The target is the guanine nucleotide exchange domain protein of an archaeal translation elongation factor, EF1B (beta/delta subunit): MGKVLTRLKVFPEEGTDLNELLERVKSVPGNNTAKIEDYVFGVKIIIASFVCEDSAAHDFEEEVKKVPGVSEVQVEEVGLIT

The starting design is a helical minibinder of 93 residues: DEEVFEEFLERFSEIIREFRRFIDENGFSEEEKEALKEYFEKLFDEAKAASDPEDFDELLDRFMEEVEKEEDNEVRFLFRALIRALRKLLRAQ

The predicted pose of the binder on its target:
Amino acid sequence: MGKVLTRLKVFPEEGTDLNELLERVKSVPGNNTAKIEDYVFGVKIIIASFVCEDSAAHDFEEEVKKVPGVSEVQVEEVGLIT
Amino acid sequence: DEEVFEEFLERFSEIIREFRRFIDENGFSEEEKEALKEYFEKLFDEAKAASDPEDFDELLDRFMEEVEKEEDNEVRFLFRALIRALRKLLRAQ
Repeated sequence: MGKVLTRLKVFPEEGTDLNELLERVKSVPGNNTAKIEDYVFGVKIIIASFVCEDSAAHDFEEEVKKVPGVSEVQVEEVGLIT
Repeated sequence: DEEVFEEFLERFSEIIREFRRFIDENGFSEEEKEALKEYFEKLFDEAKAASDPEDFDELLDRFMEEVEKEEDNEVRFLFRALIRALRKLLRAQ
């Protein structure tokens, strides 16, 4: 009955077109939000959130890590949003 | 020559201050902060011994090797970004 929100920091590979990467991240099923944000030293990252049913265990970290152009993924938050 | 190196040191200090502010402002765990502090202290101690840009570039190579062993994804990415920023600054001389 409840929904689970997973928010991720998505760290791009060097040289990746961030607008193209953003669209690829948005194409992952369950994507709720995605935006490019400033990080540090002029580097930009993507902050993305995903929603799934709490009964349907979903590893968004692993799914997003497989997206071309992603170097690393860090889970920022996982929580119920019913 | 001397003027160029002094300008590098000033820009290096600015990058280090930006790095420290970012760490303070971005909600790292105490465990993450301790790891970041250890890497920073090692870099700073070795940087004080560097006498020219080539020594500094070799320092950054060694530091990168240590950073690649870091298991925390964000800490590893953050130090890669720091090292790249410093290397870019060094090579802009």

The site lies mostly on the target's strands. It offers nonpolar surface at Phe11, Pro12, Tyr39, Val40, Val43 and Val73, and polar groups at Lys9, Ser71, Glu72, Gln74 and Glu76, while loops add Glu14 and Phe41. The binder meets it with helices 1 and 4. All structures and outcomes here are computed, so statements about binding describe predicted interface quality, untested by experiment.

## Design 1: positions 74 and 80

In helix 4, binder Glu74 pairs with target Lys9, hydrogen-bonds to Tyr39 and touches Phe11 and Gln74. Binder Arg80 pairs with target Glu72. What do p.Glu74Ser and p.Arg80Asn do to the starting design?

Result: It is predicted to bind worse, so the start remains the running best. No reliable bound structure emerges, and lost charge pairing is only a possible cause.

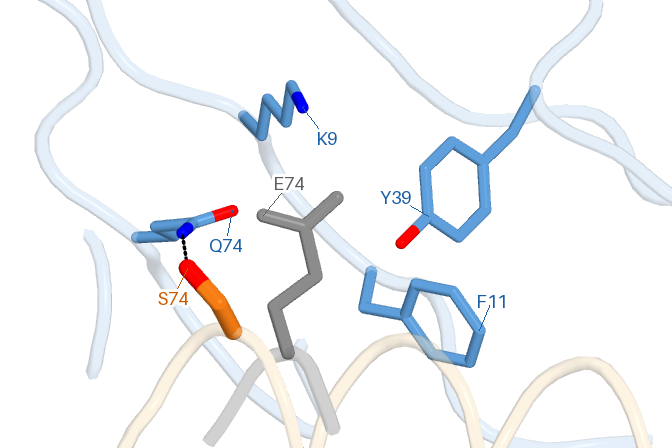
The p.Glu74Ser mutation, old side chain gray and new orange, with target Lys9, Phe11, Tyr39 and Gln74 in blue. Only one of the repeated predictions is pictured each time, with dashes for its possible hydrogen bonds; only those that persist from model to model count as bonds in the text.

## Design 2: position 73

Binder Asn73, at the start of helix 4, rests against target Glu72 and hydrogen-bonds to the Val73 backbone. How does p.Asn73Pro fare?

Result: The mutation is expected to enhance affinity and is carried forward. Proline gives up that bond but lies against target Glu72, Val73 and Gln74, and binder Asp72 gains a hydrogen bond to target Gln74. Its rigid ring probably suits a helix's first turn.

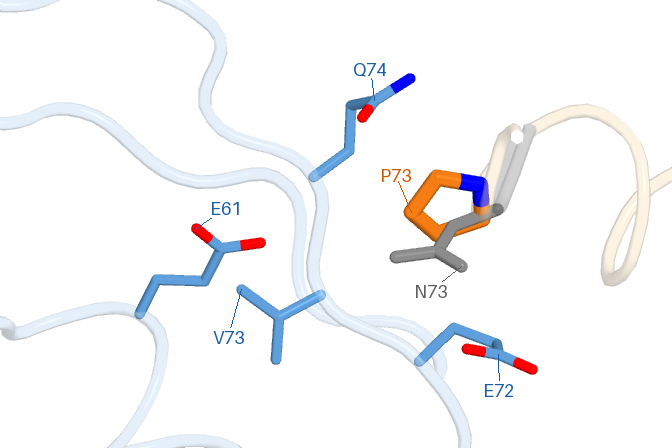
The p.Asn73Pro mutation with target Glu61, Glu72, Val73 and Gln74.

## Design 3: positions 19 and 32

Binder Phe19 in helix 1 touches target Phe41, while Glu32 in helix 2 has no lasting partner. What follows from p.Phe19Leu with p.Glu32Arg?

Result: A predicted gain, and both join the running best. Leu19 still meets target Phe41, Arg32 grazes target Gln74, and binder Ala85 eases away from Phe41. These contacts do not explain the gain.

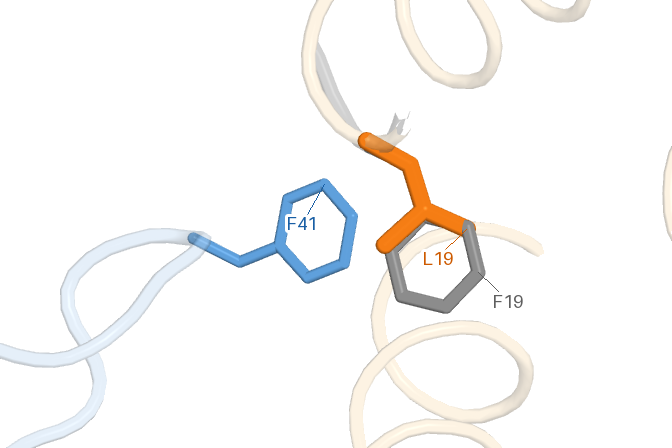
The p.Phe19Leu mutation beside target Phe41.

## Design 4: positions 74 and 76

Binder Glu74 bonds to target Lys9 and Tyr39, and nearby Arg76 forms a salt bridge with target Glu72. What happens with p.Glu74Asp and p.Arg76Ile?

Result: The design is predicted to bind much more weakly. Asp74 only hydrogen-bonds to target Gln74, and Ile76 finds no stable partner. Aspartate keeps the charge but seems too short to reach Lys9, although either broken salt bridge could be responsible.

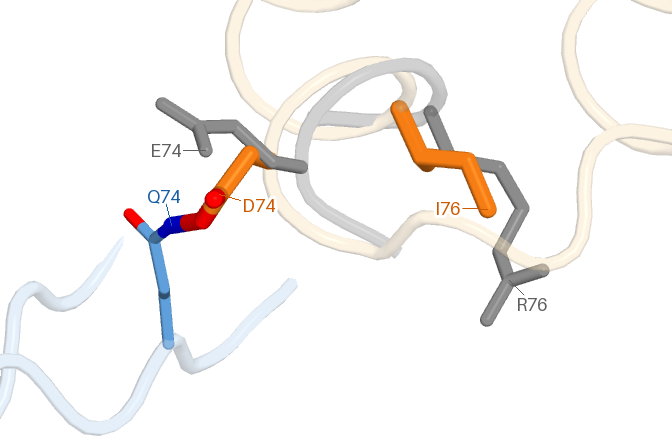
The p.Glu74Asp and p.Arg76Ile mutations with target Gln74, the old binder overlaid on the new pose.

## Design 5: positions 22 and 77

Binder Phe22 in helix 1 covers target Tyr39 and Val40. Phe77 in helix 4 sits among target Phe11, Pro12, Tyr39, Val43 and Ile45. Where do p.Phe22Ile and p.Phe77Ala lead?

Result: To a large predicted loss. The binder shifts, with Ile22 on target Val40 and Phe41, and Ala77 reaching only target Phe11. Alanine probably leaves a nonpolar hollow unfilled, though its effect is not isolated.

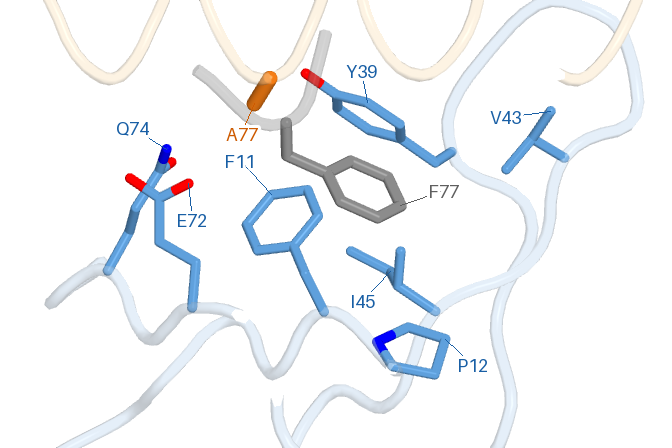
The p.Phe77Ala mutation with target Phe11, Pro12, Tyr39, Val43, Ile45, Glu72 and Gln74.

## Design 6: positions 15, 76 and 84

Binder Ile15 in helix 1 touches target Phe41, while Arg76 and Arg84 in helix 4 pair with target Glu72 and Glu14, respectively. What about p.Ile15Val, p.Arg76Ser and p.Arg84His?

Result: Together they are expected to reduce affinity sharply. Val15 keeps its partner, Ser76 has none, and His84 lies against target Phe11 and Val43. Losing the salt bridges is the likeliest cause.

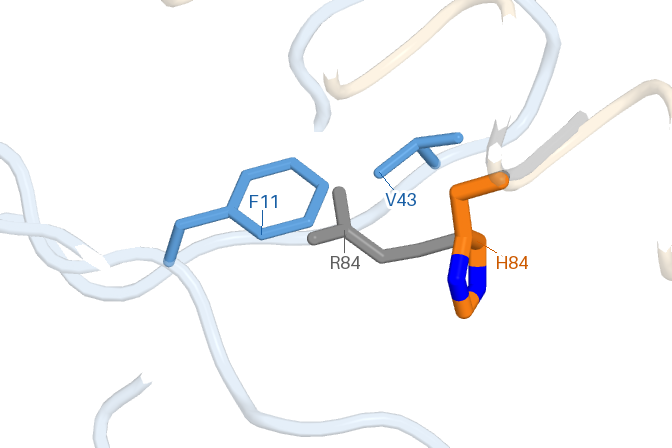
The p.Arg84His mutation with target Phe11 and Val43, the old binder overlaid on the new pose.

## Design 7: positions 18, 22, 74 and 80

Binder Glu18 touches target Phe41, and Phe22 covers target Tyr39 and Val40. Binder Glu74 bonds to target Lys9 and Tyr39, and Arg80 to target Ser71 and Glu72. How do p.Glu18Asn, p.Phe22Leu, p.Glu74Asp and p.Arg80Leu combine?

Result: They are predicted to destabilize the complex. In a shifted pose, Asn18 meets target Phe41, Leu22 target Val40 and Phe41, and Leu80 target Phe11 and Glu72. Asp74 again misses Lys9 and Tyr39, which plausibly contributes.

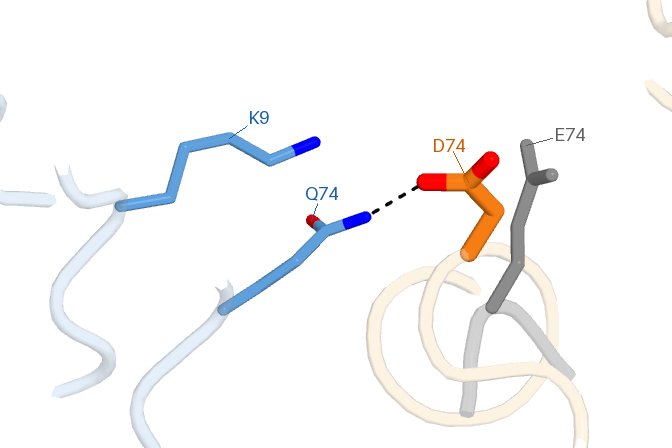
The p.Glu74Asp mutation with target Lys9 and Gln74, the old binder overlaid on the new pose.

## Design 8: position 77

Binder Phe77 occupies the nonpolar patch around target Phe11, Pro12 and Val43. What does the added hydroxyl of p.Phe77Tyr do?

Result: Predicted affinity is about the same, and the running best stands. Tyr77 hydrogen-bonds to the target's Pro12 backbone and reaches Ser71 and Glu72, but leaves Tyr39 and Ile45. The exchange appears to be even.

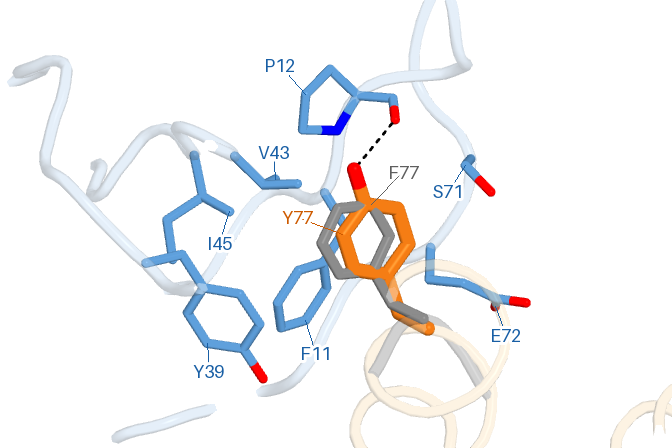
The p.Phe77Tyr mutation with target Phe11, Pro12, Tyr39, Val43, Ile45, Ser71 and Glu72.

## Design 9: position 72

Binder Asp72, in the loop before helix 4, hydrogen-bonds to target Gln74. Does the longer acid of p.Asp72Glu matter?

Result: Predicted binding hardly changes, and the mutation is not kept. The glutamate only brushes Gln74. New contacts may compensate, including binder Glu74's backbone bond to target Gln74 and binder Leu78 against target Tyr39.

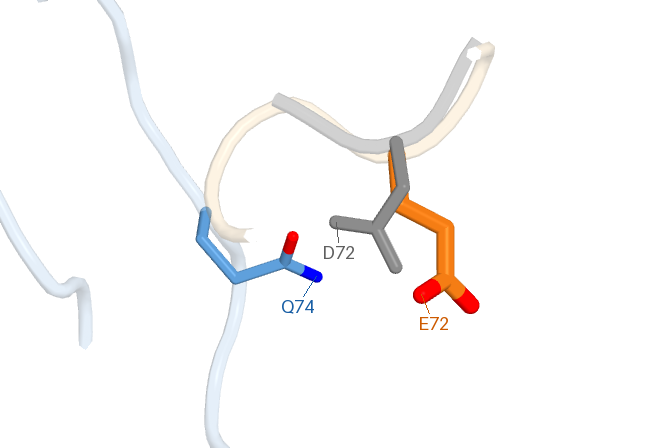
The p.Asp72Glu mutation beside target Gln74.

## Design 10: positions 19 and 76

Binder Leu19 leans on target Phe41, and Arg76 pairs with target Glu72. What comes of p.Leu19Tyr and p.Arg76His?

Result: The design is predicted to bind far worse and cannot be placed reliably on the target. Histidine, shorter and mostly uncharged, probably cannot maintain the salt bridge, but the tyrosine may also contribute.

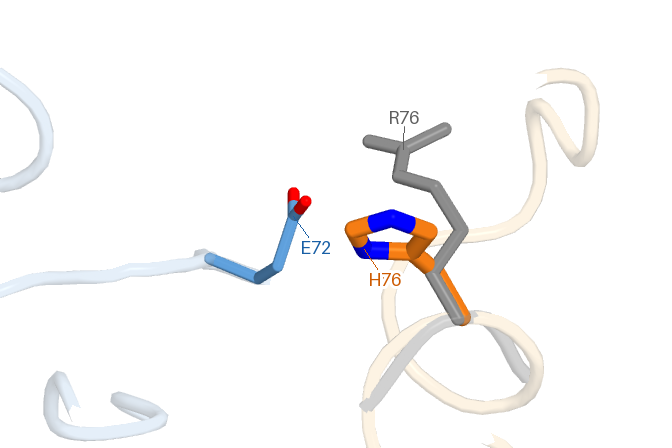
The p.Arg76His mutation with target Glu72.

## Design 11: position 82

Binder Leu82 in helix 4 also touches target Phe41. How does p.Leu82Val compare?

Result: It is expected to reduce affinity. Val82 still touches Phe41, so the contacts offer no explanation. Valine's smaller size or lower preference for helices may matter.

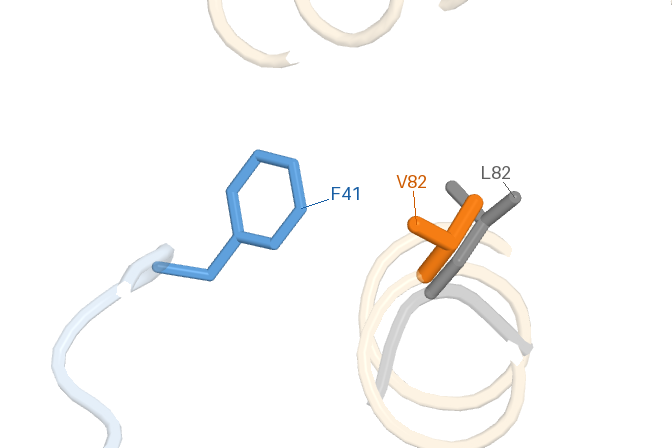
The p.Leu82Val mutation beside target Phe41.

## Design 12: positions 80 and 82

Binder Arg80 bonds to target Ser71 and Glu72, and Leu82 meets target Phe41. What if p.Arg80Tyr accompanies p.Leu82Val?

Result: A predicted loss. Tyr80 lies against target Phe11 and Glu72, Val82 stays on Phe41, and binder Pro73 leaves target Glu72 and Val73. Since valine alone is unfavorable, the tyrosine's share is unclear.

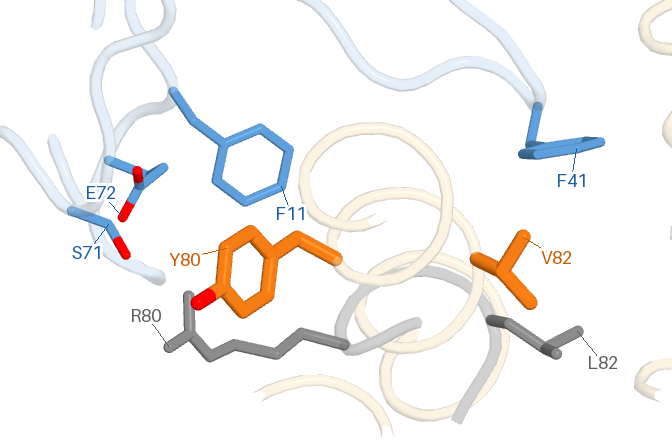
The p.Arg80Tyr and p.Leu82Val mutations with target Phe11, Phe41, Ser71 and Glu72.

## Design 13: position 84

Binder Arg84 lies along target Glu14 and forms a salt bridge with it. What is the effect of p.Arg84Ile?

Result: It is predicted to destabilize the complex greatly. Ile84 just grazes target Val43, and contacts loosen as far away as binder Asp72 and Pro73. This single mutation suggests that the bridge to Glu14 helps seat the whole helix.

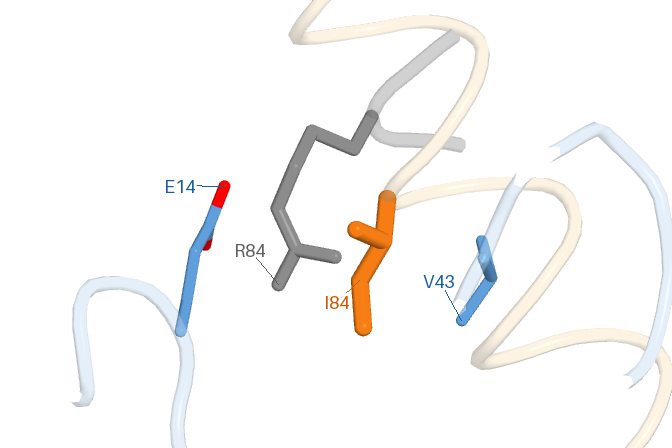
The p.Arg84Ile mutation with target Glu14 and Val43.

## Design 14: positions 72, 77 and 85

Binder Asp72 bonds to target Gln74, Phe77 fills the patch by target Phe11, and Ala85 in helix 4 scarcely reaches target Phe41. What do p.Asp72Glu, p.Phe77Tyr and p.Ala85Glu do together?

Result: The design is predicted to bind more tightly and becomes the running best. Glu85 rests on target Phe41, Tyr77 bonds to the target's Pro12 backbone, and binder Glu72 brushes target Gln74. The first two mutations are each neutral alone, so the gain probably comes from Glu85's longer reach or from the combination.

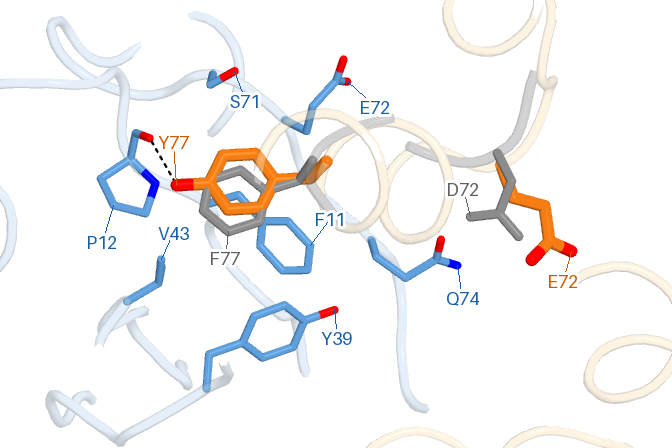
The p.Phe77Tyr and p.Asp72Glu mutations with target Phe11, Pro12, Tyr39, Val43, Ser71, Glu72 and Gln74.

## Design 15: positions 73, 74, 77 and 84

Binder Pro73 touches target Glu72 and Val73. Binder Glu74, Tyr77 and Arg84 bond to target Lys9, Pro12 and Glu14, respectively. How do p.Pro73Gln, p.Glu74Met, p.Tyr77Phe and p.Arg84Tyr fare?

Result: A large predicted loss, with no dependable pose to inspect. Phenylalanine serves at position 77 in earlier designs, so suspicion falls on the lost charges and proline.

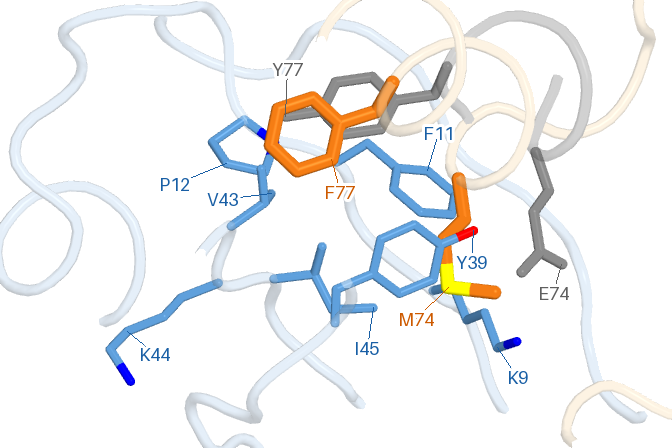
The p.Tyr77Phe and p.Glu74Met mutations overlaid on the earlier pose, with target Lys9, Phe11, Pro12, Tyr39, Val43, Lys44 and Ile45.

## Design 16: positions 53 and 80

Binder Pro53 in helix 3 has no regular target contact, while Arg80 pairs with target Glu72. What follows from p.Pro53Phe and p.Arg80Lys?

Result: Predicted affinity is essentially unchanged, and neither is kept. Neither new residue holds on to the target. The Arg80 salt bridge thus seems dispensable, perhaps because binder Arg76 engages the same acid.

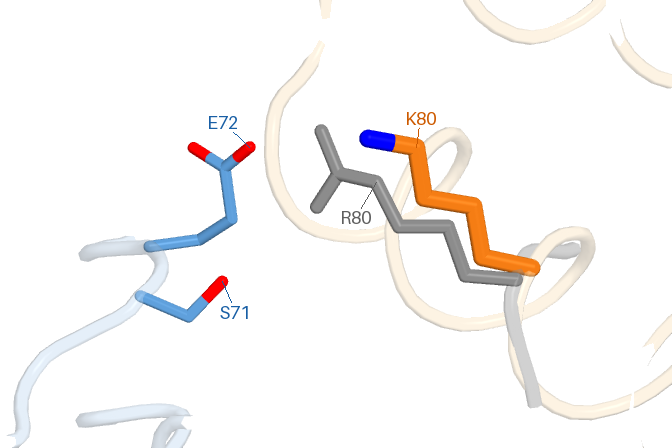
The p.Arg80Lys mutation with target Ser71 and Glu72.

## Design 17: positions 31, 44, 79 and 81

Binder Glu31 and Phe44 in helix 2 and Phe79 in helix 4 lack lasting target contacts, while Ala81 skims target Phe41 and Val43. What happens with p.Glu31Arg, p.Phe44Tyr, p.Phe79Met and p.Ala81Leu?

Result: They are predicted to stabilize the complex, and all are carried forward. Only Leu81 engages the target, at Tyr39, Phe41 and Val43. Elsewhere, binder Phe28 reaches target Tyr39 and Arg32 pairs with target Glu76, though near the positive Lys9. Binder Glu18 and Leu82 leave Phe41. Fuller nonpolar packing by Leu81 is a plausible cause, but is not tested alone.

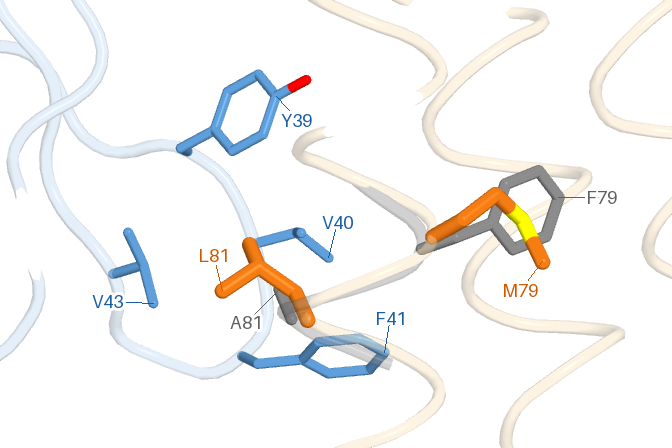
The p.Ala81Leu and p.Phe79Met mutations with target Tyr39, Val40, Phe41 and Val43.

## Design 18: positions 22 and 77

Binder Phe22 covers target Tyr39 and Val40, and Tyr77 contacts target Phe11, Pro12, Ser71 and Glu72. Where do p.Phe22Gly and p.Tyr77Arg lead?

Result: The design is predicted to bind much more weakly, and its placement is uncertain. Removing both rings probably costs nonpolar packing, and glycine may also loosen helix 1.

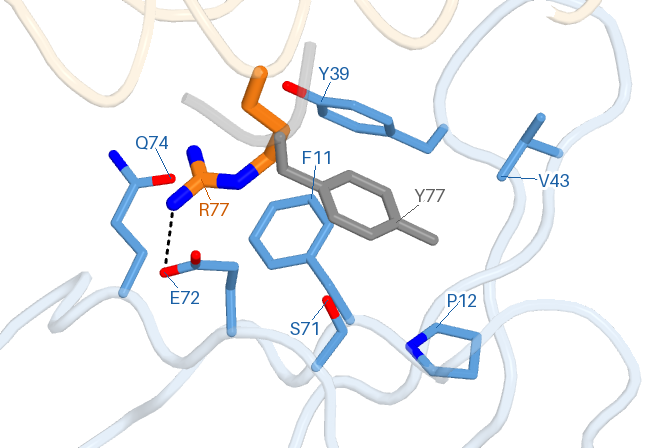
The p.Tyr77Arg mutation with target Phe11, Pro12, Tyr39, Val43, Ser71, Glu72 and Gln74.

## Design 19: position 77

Binder Tyr77 sets its ring against target Phe11 and hydrogen-bonds to the Pro12 backbone. How does p.Tyr77Leu compare?

Result: It is expected to reduce affinity greatly. Leu77 retains only target Phe11. Phenylalanine manages without the hydrogen bond, so what leucine lacks is probably the size and flat shape of an aromatic ring.

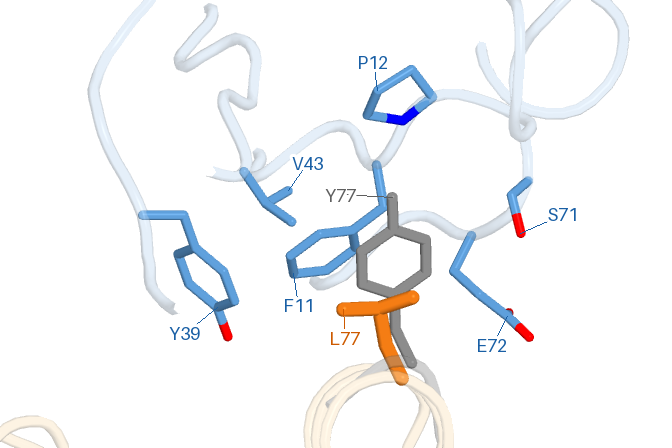
The p.Tyr77Leu mutation with target Phe11, Pro12, Tyr39, Val43, Ser71 and Glu72.

## What the target wants

The overall best is design 17, predicted to bind far better than the start and with a confidently modelled interface: DEEVFEEFLERFSEIIRELRRFIDENGFSERRKEALKEYFEKLYDEAKAASDPEDFDELLDRFMEEVEKEEEPEVRYLMRLLIRELRKLLRAQ

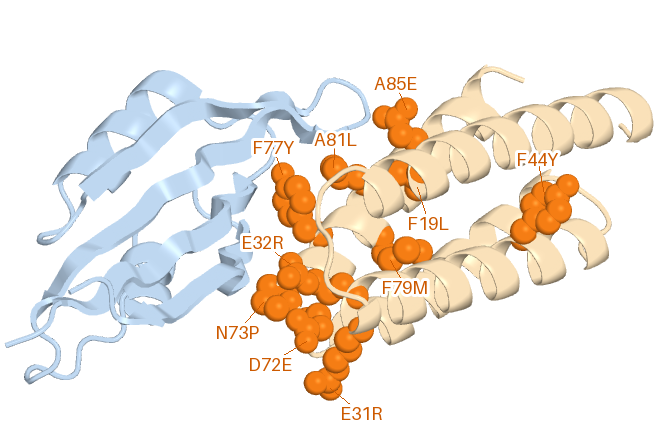
The final complex, target pale blue and binder pale orange, with side chains that differ from the start as orange spheres.

The predictions favor an interface carried by binder helix 4, with an aromatic residue, phenylalanine or tyrosine, at position 77 against target Phe11 and Pro12. Around it they favor long charged side chains: Glu74 for target Lys9 and Tyr39, Arg76 for target Glu72, and Arg84 for target Glu14. Of these three, only Arg84 is tested alone. Position 80 appears to tolerate lysine.

They also favor proline at binder position 73 and leucine over valine at 82. The target's Tyr39, Val40 and Phe41 are best covered by nonpolar side chains, here binder Ile15, Leu19, Phe22, Phe28, Leu78 and Leu81, joined by Glu85, although support for these comes from contacts and combined mutations.

The predictions argue against a nonaromatic residue at binder position 77, a shorter or uncharged one at 74, and removal of the arginines at 76 and 84.